# A nanobody against peptide-methionine (R)-S-oxide reductase

The surface this nanobody covers on peptide-methionine (R)-S-oxide reductase is made largely of loops, with short stretches of strand and helix between them. It offers prolines and other nonpolar groups to pack against, exposed backbone for hydrogen bonds, and a cluster of charged side chains.

Target sequence: MAGINKSDEEWRAVLTKEQFRVLRQKGTEAPGTGEYDHHFANGVYTCAACDAPLYKSDTKFDSGCGWPAFFDAIPGAIKRNEDFSYGVIRTEIVCTNCGGHLGHVFKGESITAKYATHERHCVNSISLKFNQ

Starting nanobody: QVQLQESGGGLVQAGGSLRLSCAASGSTFNIDYMGWYRQAPGKEREFVAAIVLNTIIVYRDSVKGRFTISRDNAKNTVYLQMNSLKPEDTAVYYCAARQKLGLRFYDYWGQGTQVTVSS

Co-folded model of the target and the binder:
Amino acid sequence: MAGINKSDEEWRAVLTKEQFRVLRQKGTEAPGTGEYDHHFANGVYTCAACDAPLYKSDTKFDSGCGWPAFFDAIPGAIKRNEDFSYGVIRTEIVCTNCGGHLGHVFKGESITAKYATHERHCVNSISLKFNQ
Amino acid sequence: QVQLQESGGGLVQAGGSLRLSCAASGSTFNIDYMGWYRQAPGKEREFVAAIVLNTIIVYRDSVKGRFTISRDNAKNTVYLQMNSLKPEDTAVYYCAARQKLGLRFYDYWGQGTQVTVSS
Repeated sequence: MAGINKSDEEWRAVLTKEQFRVLRQKGTEAPGTGEYDHHFANGVYTCAACDAPLYKSDTKFDSGCGWPAFFDAIPGAIKRNEDFSYGVIRTEIVCTNCGGHLGHVFKGESITAKYATHERHCVNSISLKFNQ
Repeated sequence: QVQLQESGGGLVQAGGSLRLSCAASGSTFNIDYMGWYRQAPGKEREFVAAIVLNTIIVYRDSVKGRFTISRDNAKNTVYLQMNSLKPEDTAVYYCAARQKLGLRFYDYWGQGTQVTVSS
């Protein structure tokens, strides 16, 4: 694993239960419940587990999906894992530095047509911290 | 177009220090992210340190207290002061920058500079 090498026991010692469930066990927070869902302050979102920078605030947009949404990540910040579930292709995104689960990226949607990436990074709020 | 050139790498004994520099040249307006990454042989590139929005400094946990990132805006240069170096810090160190032009972001990477820490 690239970046930080901690056991599950070590991660449980530094993460809250919900952070661990999402970041390490690939859980998903309930829609509309996360601290950063409707958050649009100027700053940087970092990985809650390892503090690596993930998203600048100027890439955040309101997708209406119930989770923080971004159209582009900081250079080198995320790693993509393709997954097939029940005939649907989803692309998981993880923090490059610690492997923590962030969420999924969706491509080619009409709501992202105006962004050069044409991507919506749908990210669990509990996977993020905000620095300004 | 922006070009990034790293310098300051080399061979150093464990416990020693190095100072890396990354000079940006070309059309360097609106660069509001500059960061350092590293890649050891057979491993993936990993985050080391960055200055975001010219004021927010972030570090990977394993280098906090040992490494210091700084920026000289007049020279369009970012520095990484690396103290108390360990063999585990051996890697090629890359500089990255992000330039914002409206809703478009352009990412640039340097060629890298080798840092080797001997025990």

All structures and binding effects described here are computed estimates, and none has been tested by experiment. Residues are numbered sequentially along each chain, without an antibody numbering scheme, and mutations always refer to the binder.

The binder uses its framework as well as its three variable loops, CDR1, CDR2 and CDR3. Each step mutates the working design, meaning the best design so far, and is judged against it.

## CDR3 and its partners around target K56 and P75

Step 1. With V58I+R98S installed, the nanobody is predicted to be a roughly equivalent binder, and the starting design is retained. Binder R98, in CDR3, lies against target K56 and P75, forms a salt bridge with target D72 and hydrogen-bonds to the backbone of target A73. Serine keeps the P75 contact and trades the rest for a hydrogen bond to K56, which binder F105 now also touches.

In CDR2, binder I58 rests on target P53 just as valine does, while elsewhere the salt bridge from binder K64 to target D51 disappears. Gains and losses may cancel, and the arginine's salt bridge appears dispensable.

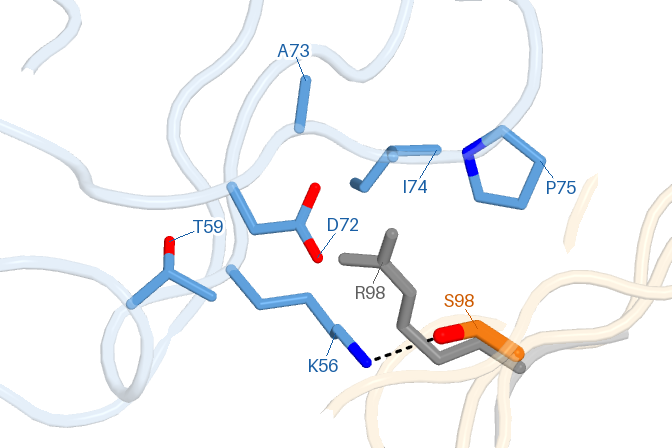
R98S beside target K56, D72, A73 and P75, with the old side chain in gray, the new one in orange and target residues in blue. Here and below, any dashes link polar atoms that lie close in one sampled model; only those that persist from model to model count as bonds in the text.

Step 2. After L53P+R98P, the predicted affinity is far lower. Binder L53 in CDR2 normally touches target G43, and R98 makes the contacts just described, but the variant cannot be placed reliably on the target. Proline restricts the backbone and removes its amide hydrogen, so either mutation could distort its loop.

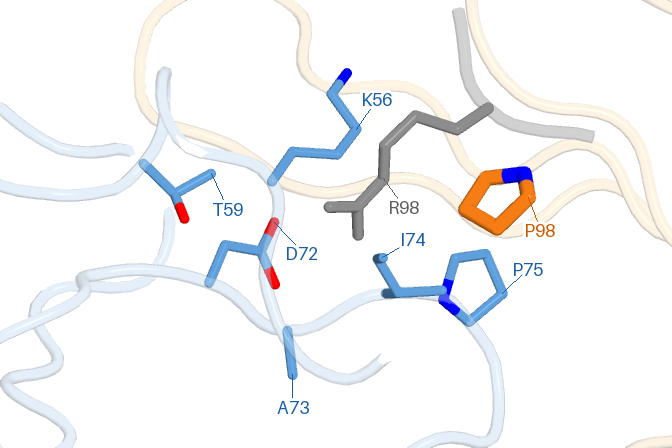
R98P, with the variant overlaid on the earlier pose, near target K56, D72, A73 and P75.

Step 3. The binder bearing Y33F+I56S is expected to engage the target far less tightly than the working design does. Binder Y33 in CDR1 sits against target I74 and P75, while binder I56 in CDR2 covers target G43, V44, N131 and Q132. No dependable pose emerges for the variant. Serine would leave much of that patch uncovered, which is a plausible cause, although the lost tyrosine hydroxyl may matter too.

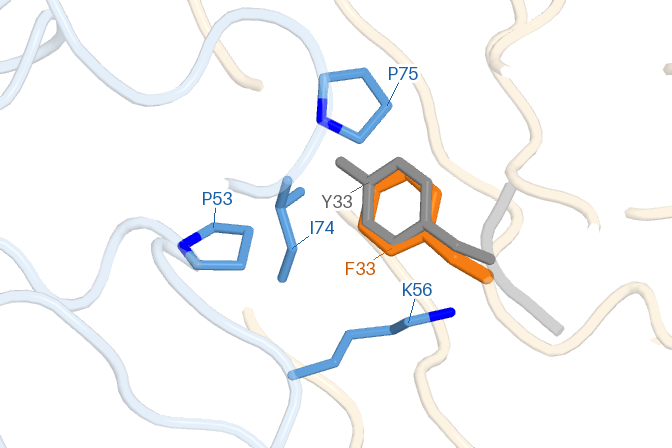
Y33F with target P53, K56, I74 and P75.

Step 4. The V58F+F105Y variant's computed affinity is much lower than that of the working design. Before mutation, binder V58 meets target P53, and binder F105 in CDR3 fits against target D58, T59 and F71. Afterward the binding geometry is uncertain. Both side chains grow, so crowding is possible at either site, and the added hydroxyl could be costly to bury without a partner.

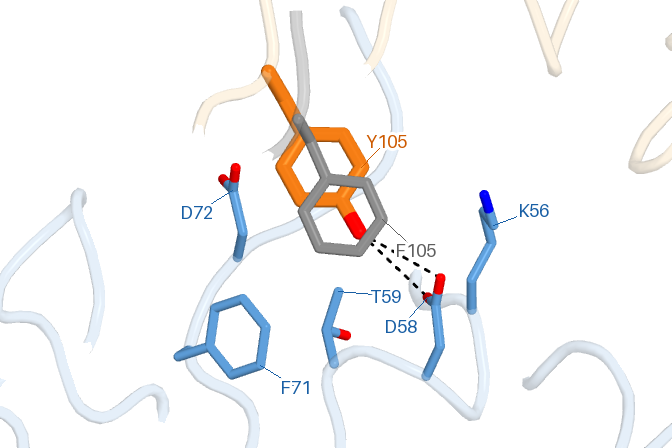
F105Y among target K56, D58, T59, F71 and D72.

Step 5. The binder is modified through A50D+R98T, and its predicted affinity falls. It also adopts a different pose. Binder A50 in CDR2 only grazes target P53, whereas the new aspartate lies against target I89. Threonine at binder position 98 keeps none of the arginine's contacts and finds no stable replacement. A charge near the nonpolar P53 might drive the rearrangement, but so might the change in CDR3.

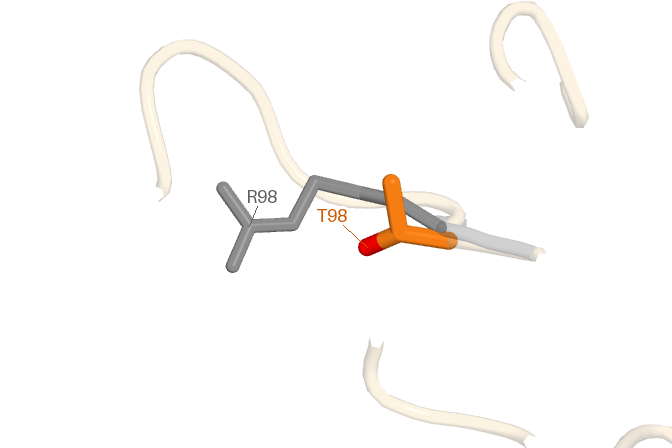
R98T, with the old binder overlaid on the new pose and no target residue near enough to draw.

## The CDR3 stretch from position 103 to 107

Step 6. With Y106S installed, the nanobody is predicted to be a superior binder, and this variant becomes the working design. Neither tyrosine nor serine at this CDR3 position makes a lasting contact with the target, so the contacts do not explain the gain. One possibility is that a small side chain lets the loop settle more easily into its bound shape.

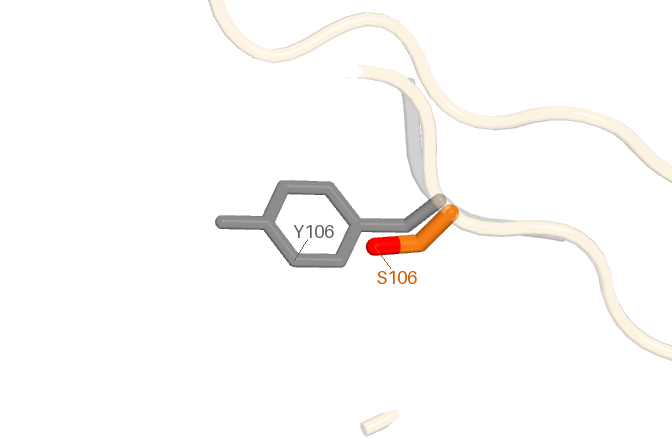
Y106S, with no target residue close enough to be shown.

Step 7. After L103D+F105L, the modeled affinity is far lower. In the working design, binder L103 leans on target Y115, and binder F105 touches target D58, T59, F71 and D72. The variant has no trustworthy pose. Aspartate puts a charge where a nonpolar chain meets an aromatic ring, and leucine lacks the broad, flat face of phenylalanine. Either could loosen the hold of CDR3.

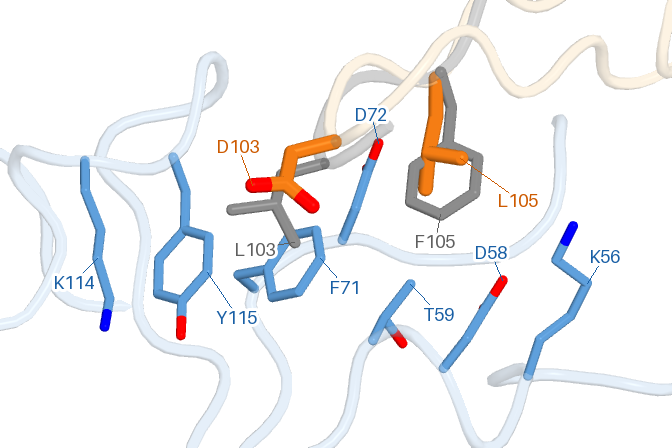
L103D+F105L with target D58, T59, F71, D72 and Y115.

Step 8. The binder bearing D107S is predicted to engage the target much less tightly than the working design does. Binder D107 rests against target P75, and with serine the complex is no longer well defined. This mutation comes alone, so the loss belongs to it. The aspartate has no salt bridge to the target, which suggests that its value lies in packing or in holding CDR3 in shape.

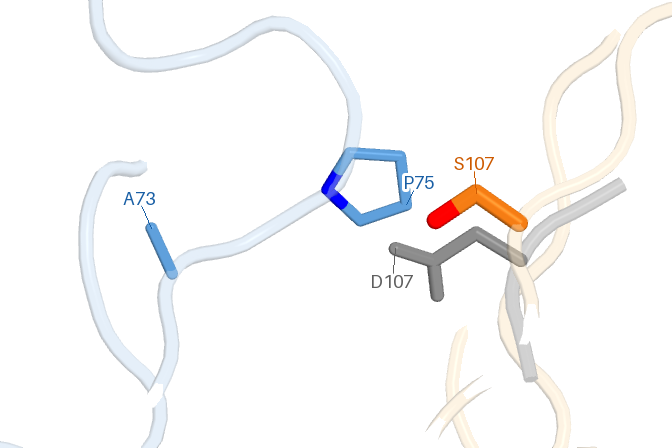
D107S beside target A73 and P75.

## CDR1 and CDR2 around target G43, P53 and K56

Step 9. Compared with the working design, the D32R+I56T variant has a far lower predicted affinity. Binder D32 in CDR1 forms a salt bridge with target K56, though it also sits near the like charge of target D58. Arginine might suit D58, but it would be expected to repel K56. Threonine, meanwhile, offers less nonpolar surface than binder I56 to the patch around target V44. With two mutations and no reliable pose, these explanations cannot be separated.

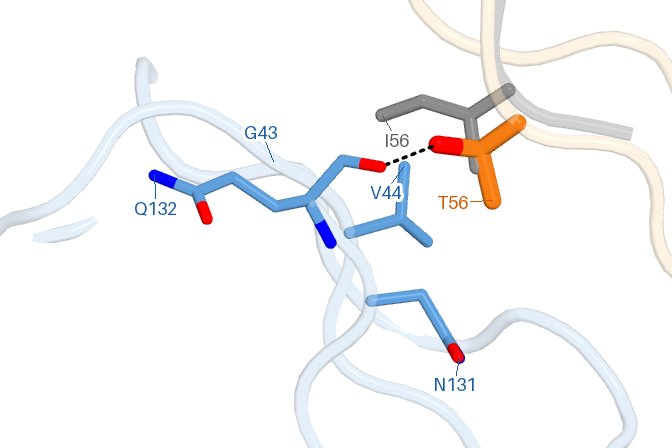
I56T with target G43, V44, N131 and Q132.

Step 10. The mutation is A50N, and the computed affinity falls steeply. Binder A50 makes only glancing contact with target P53, yet asparagine leaves the nanobody without a convincing placement. The likely reading is that a larger, polar group does not fit here, which also agrees with the aspartate variant of step 5. A light contact need not mean there is room to spare.

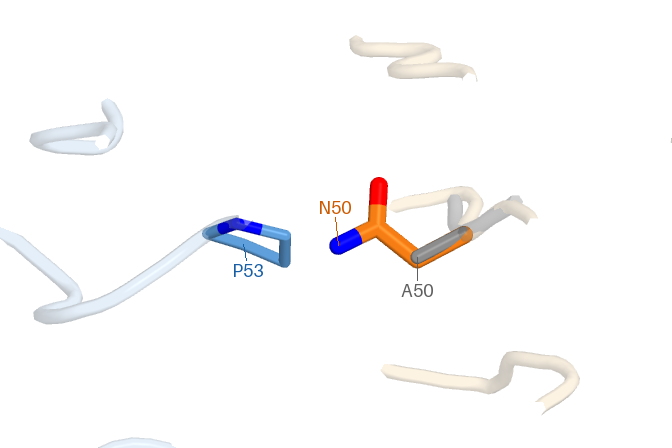
A50N, with the variant overlaid on the earlier pose, next to target P53.

Step 11. With F29S+L53N installed, the nanobody is expected to bind better, and both mutations join Y106S in the working design. Binder position 29 in CDR1 has no persistent target contact before or after. At binder position 53, leucine's packing against target G43 and K56 gives way to a hydrogen bond from asparagine to K56. Binder V58 also shifts from target P53 to target T46.

An amide oxygen is a natural acceptor for lysine, so the new bond may help. The gain could equally come from an indirect effect of F29S on CDR1.

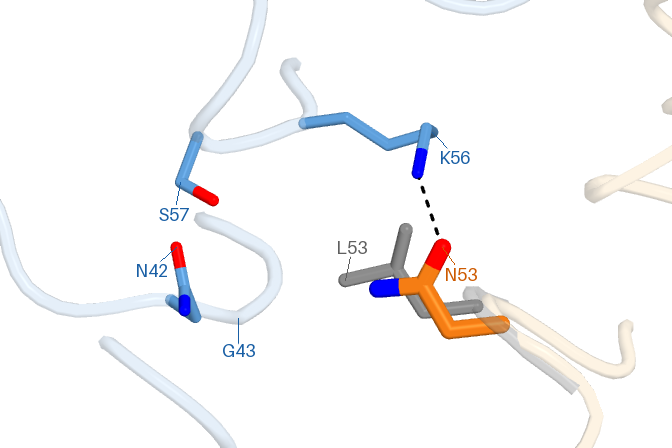
L53N with target N42, G43, K56 and S57.

## CDR3 facing target P75 and D58

Step 12. After A96H, the predicted affinity is much lower. Binder A96, at the base of CDR3, just brushes target P75, and the histidine variant yields no clear bound arrangement. That proline is already surrounded by binder Y33, Y37, R98, D107 and W109, so an added ring probably crowds the site.

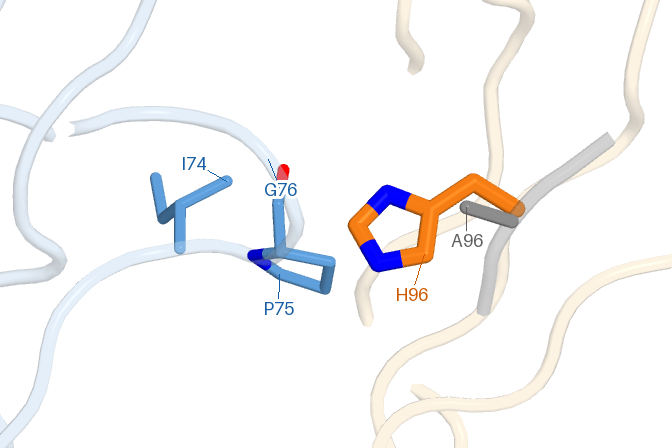
A96H, with the variant overlaid on the earlier pose, near target I74, P75 and G76.

Step 13. The binder bearing K100H+F105R is modeled as engaging the target far less tightly than the working design does. Binder K100 both lies against target D58 and forms a salt bridge with it, which a shorter, mostly neutral histidine is unlikely to preserve. Arginine replaces the ring of binder F105 with a flexible, charged chain beside target F71. The variant's pose is unresolved, so both explanations remain inferences.

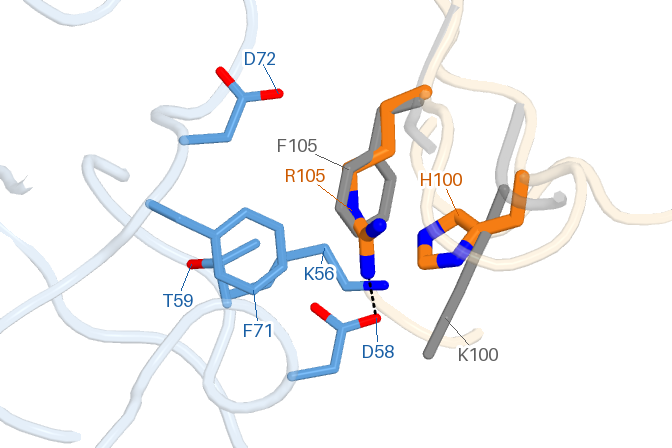
K100H+F105R among target K56, D58, T59, F71 and D72.

## CDR1 position 32 and the CDR2 flank

Step 14. The D32W+I56M variant's predicted affinity is far below that of the working design, and no credible pose is found. Tryptophan cannot reproduce the salt bridge from binder D32 to target K56, and it adds considerable bulk. Methionine is nonpolar like binder I56, but it is unbranched and more flexible, and may fit less well over target G43 and V44. As in step 9, the two positions change together, so neither can take the blame alone.

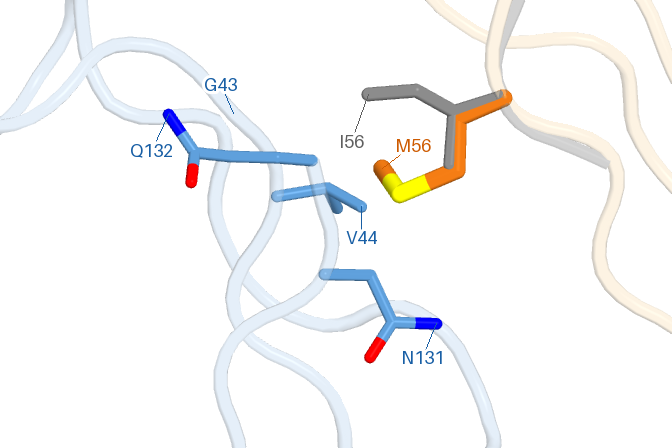
I56M, with the variant overlaid on the earlier pose, by target G43, V44, N131 and Q132.

Step 15. The binder is modified through Y59K, and its expected affinity drops sharply. Binder Y59 in CDR2 only skims target D51, and lysine makes no sustained contact, despite its complementary charge. The larger changes lie elsewhere: binder I56 loses its packing on target G43, V44 and N131, while binder D32 gains packing against target K56. This suggests that position 59 helps hold CDR2 where I56 can reach its patch.

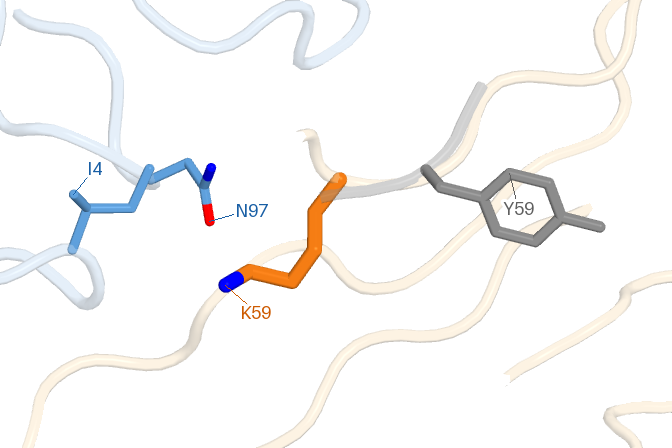
Y59K, with the old binder overlaid on the new pose, near target I4 and N97.

Step 16. With Y59F installed, the nanobody is predicted to be about an equivalent binder, and the working design keeps its tyrosine. Phenylalanine makes the same faint contact with target D51. Read alongside step 15, this implies that the hydroxyl contributes little and that the aromatic ring provides support that lysine cannot.

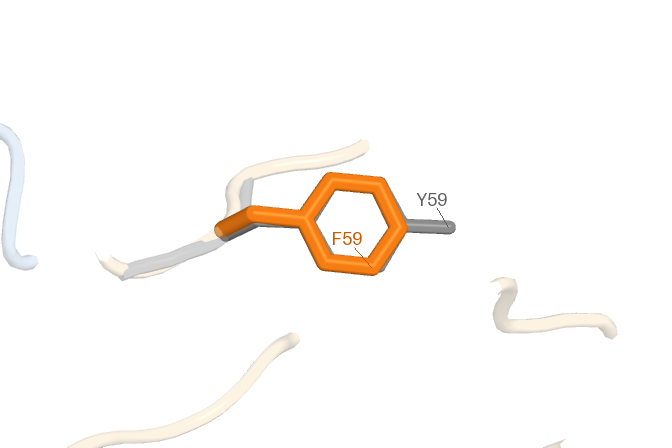
Y59F, with no target residue within drawing distance.

## Contacts with target K56 and Y115

Step 17. After N53L+R98Q, the predicted affinity is higher, and the variant becomes the working design. Binder position 53 returns to leucine, exchanging its hydrogen bond to target K56 for packing against target G43 and K56. Binder Q98 gives up arginine's salt bridge to target D72, keeps the hydrogen bond to the backbone of target A73 and the contact with target P75, and adds a hydrogen bond to K56. Elsewhere, binder K43 now meets target A2, binder F105 meets target K56, and binder V58 leaves target T46.

Glutamine can both donate and accept hydrogen bonds, and it avoids placing a positive charge beside the target lysine. It also reaches the A73 backbone, which the serine of step 1 does not. That is a plausible account, though the restored leucine may share in the gain.

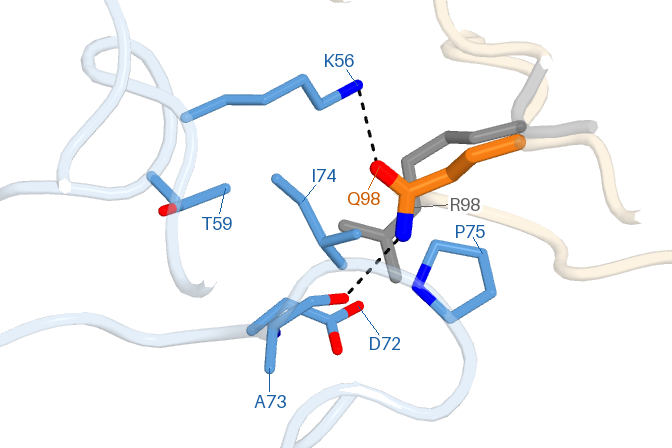
R98Q with target K56, D72, A73 and P75.

Step 18. The binder bearing L53D+L103H is predicted to engage the target less tightly than the working design does, and is set aside. Aspartate at binder position 53 loses the packing on target G43 and K56 and forms no stable salt bridge with that lysine. Histidine at binder position 103 still lies against target Y115, while binder K43 loses touch with target A2. Lost packing at position 53 is the more visible explanation, but histidine may also be a poorer partner for Y115.

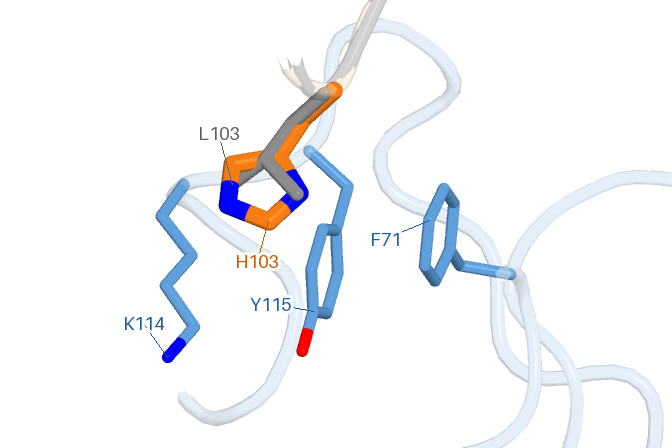
L103H beside target F71, K114 and Y115.

## The whole interface

The best design overall is that of step 17. It differs from the start by F29S+R98Q+Y106S, is predicted to bind far better, and has a confidently modeled interface.

Final nanobody: QVQLQESGGGLVQAGGSLRLSCAASGSTSNIDYMGWYRQAPGKEREFVAAIVLNTIIVYRDSVKGRFTISRDNAKNTVYLQMNSLKPEDTAVYYCAAQQKLGLRFSDYWGQGTQVTVSS

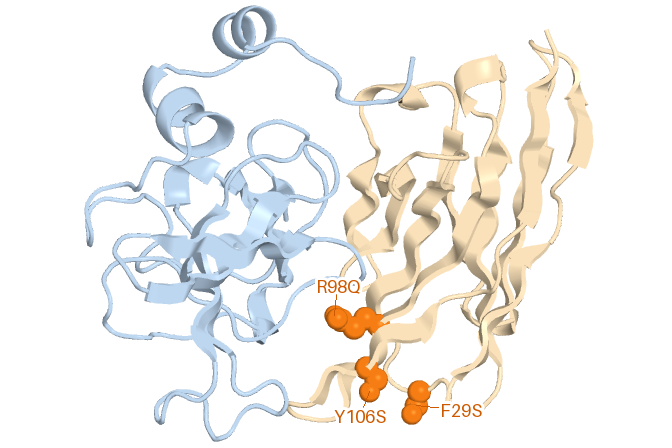
The whole final complex, with the target in pale blue, the binder in pale orange and the side chains of F29S+R98Q+Y106S as orange spheres.

The predictions favor a binder that surrounds target K56 and P75. At K56, they favor an acidic partner at binder position 32, a neutral amide at 98 that also reaches the backbone of target A73, and nonpolar packing from binder V52, L53 and F105. Asparagine at binder position 53 also appears in an improved variant. Nearby, binder K100 supplies a positive charge for target D58. Around P75, the favored design keeps binder Y33, Y37, W109 and D107, the last directly supported by a single mutation.

Beyond these sites, the predictions favor a branched nonpolar residue at binder position 56 over target G43 and V44, phenylalanine at 105 against target F71, and leucine at 103 against target Y115. These preferences, like those at binder positions 32, 53, 98 and 100, rest on paired mutations and are correspondingly less certain. The framework adds polar links from binder E44 to target K79 and from binder R60 to target N97, neither of which is varied here.

Binder positions with little direct contact matter as well. The predictions favor alanine at 50 and 96, an aromatic ring at 59, and serine at 106 and perhaps 29. They argue against enlarging those alanines, putting proline into the contacting loops, giving up the salt bridges to target K56 and D58, or replacing nonpolar packing residues with charged ones.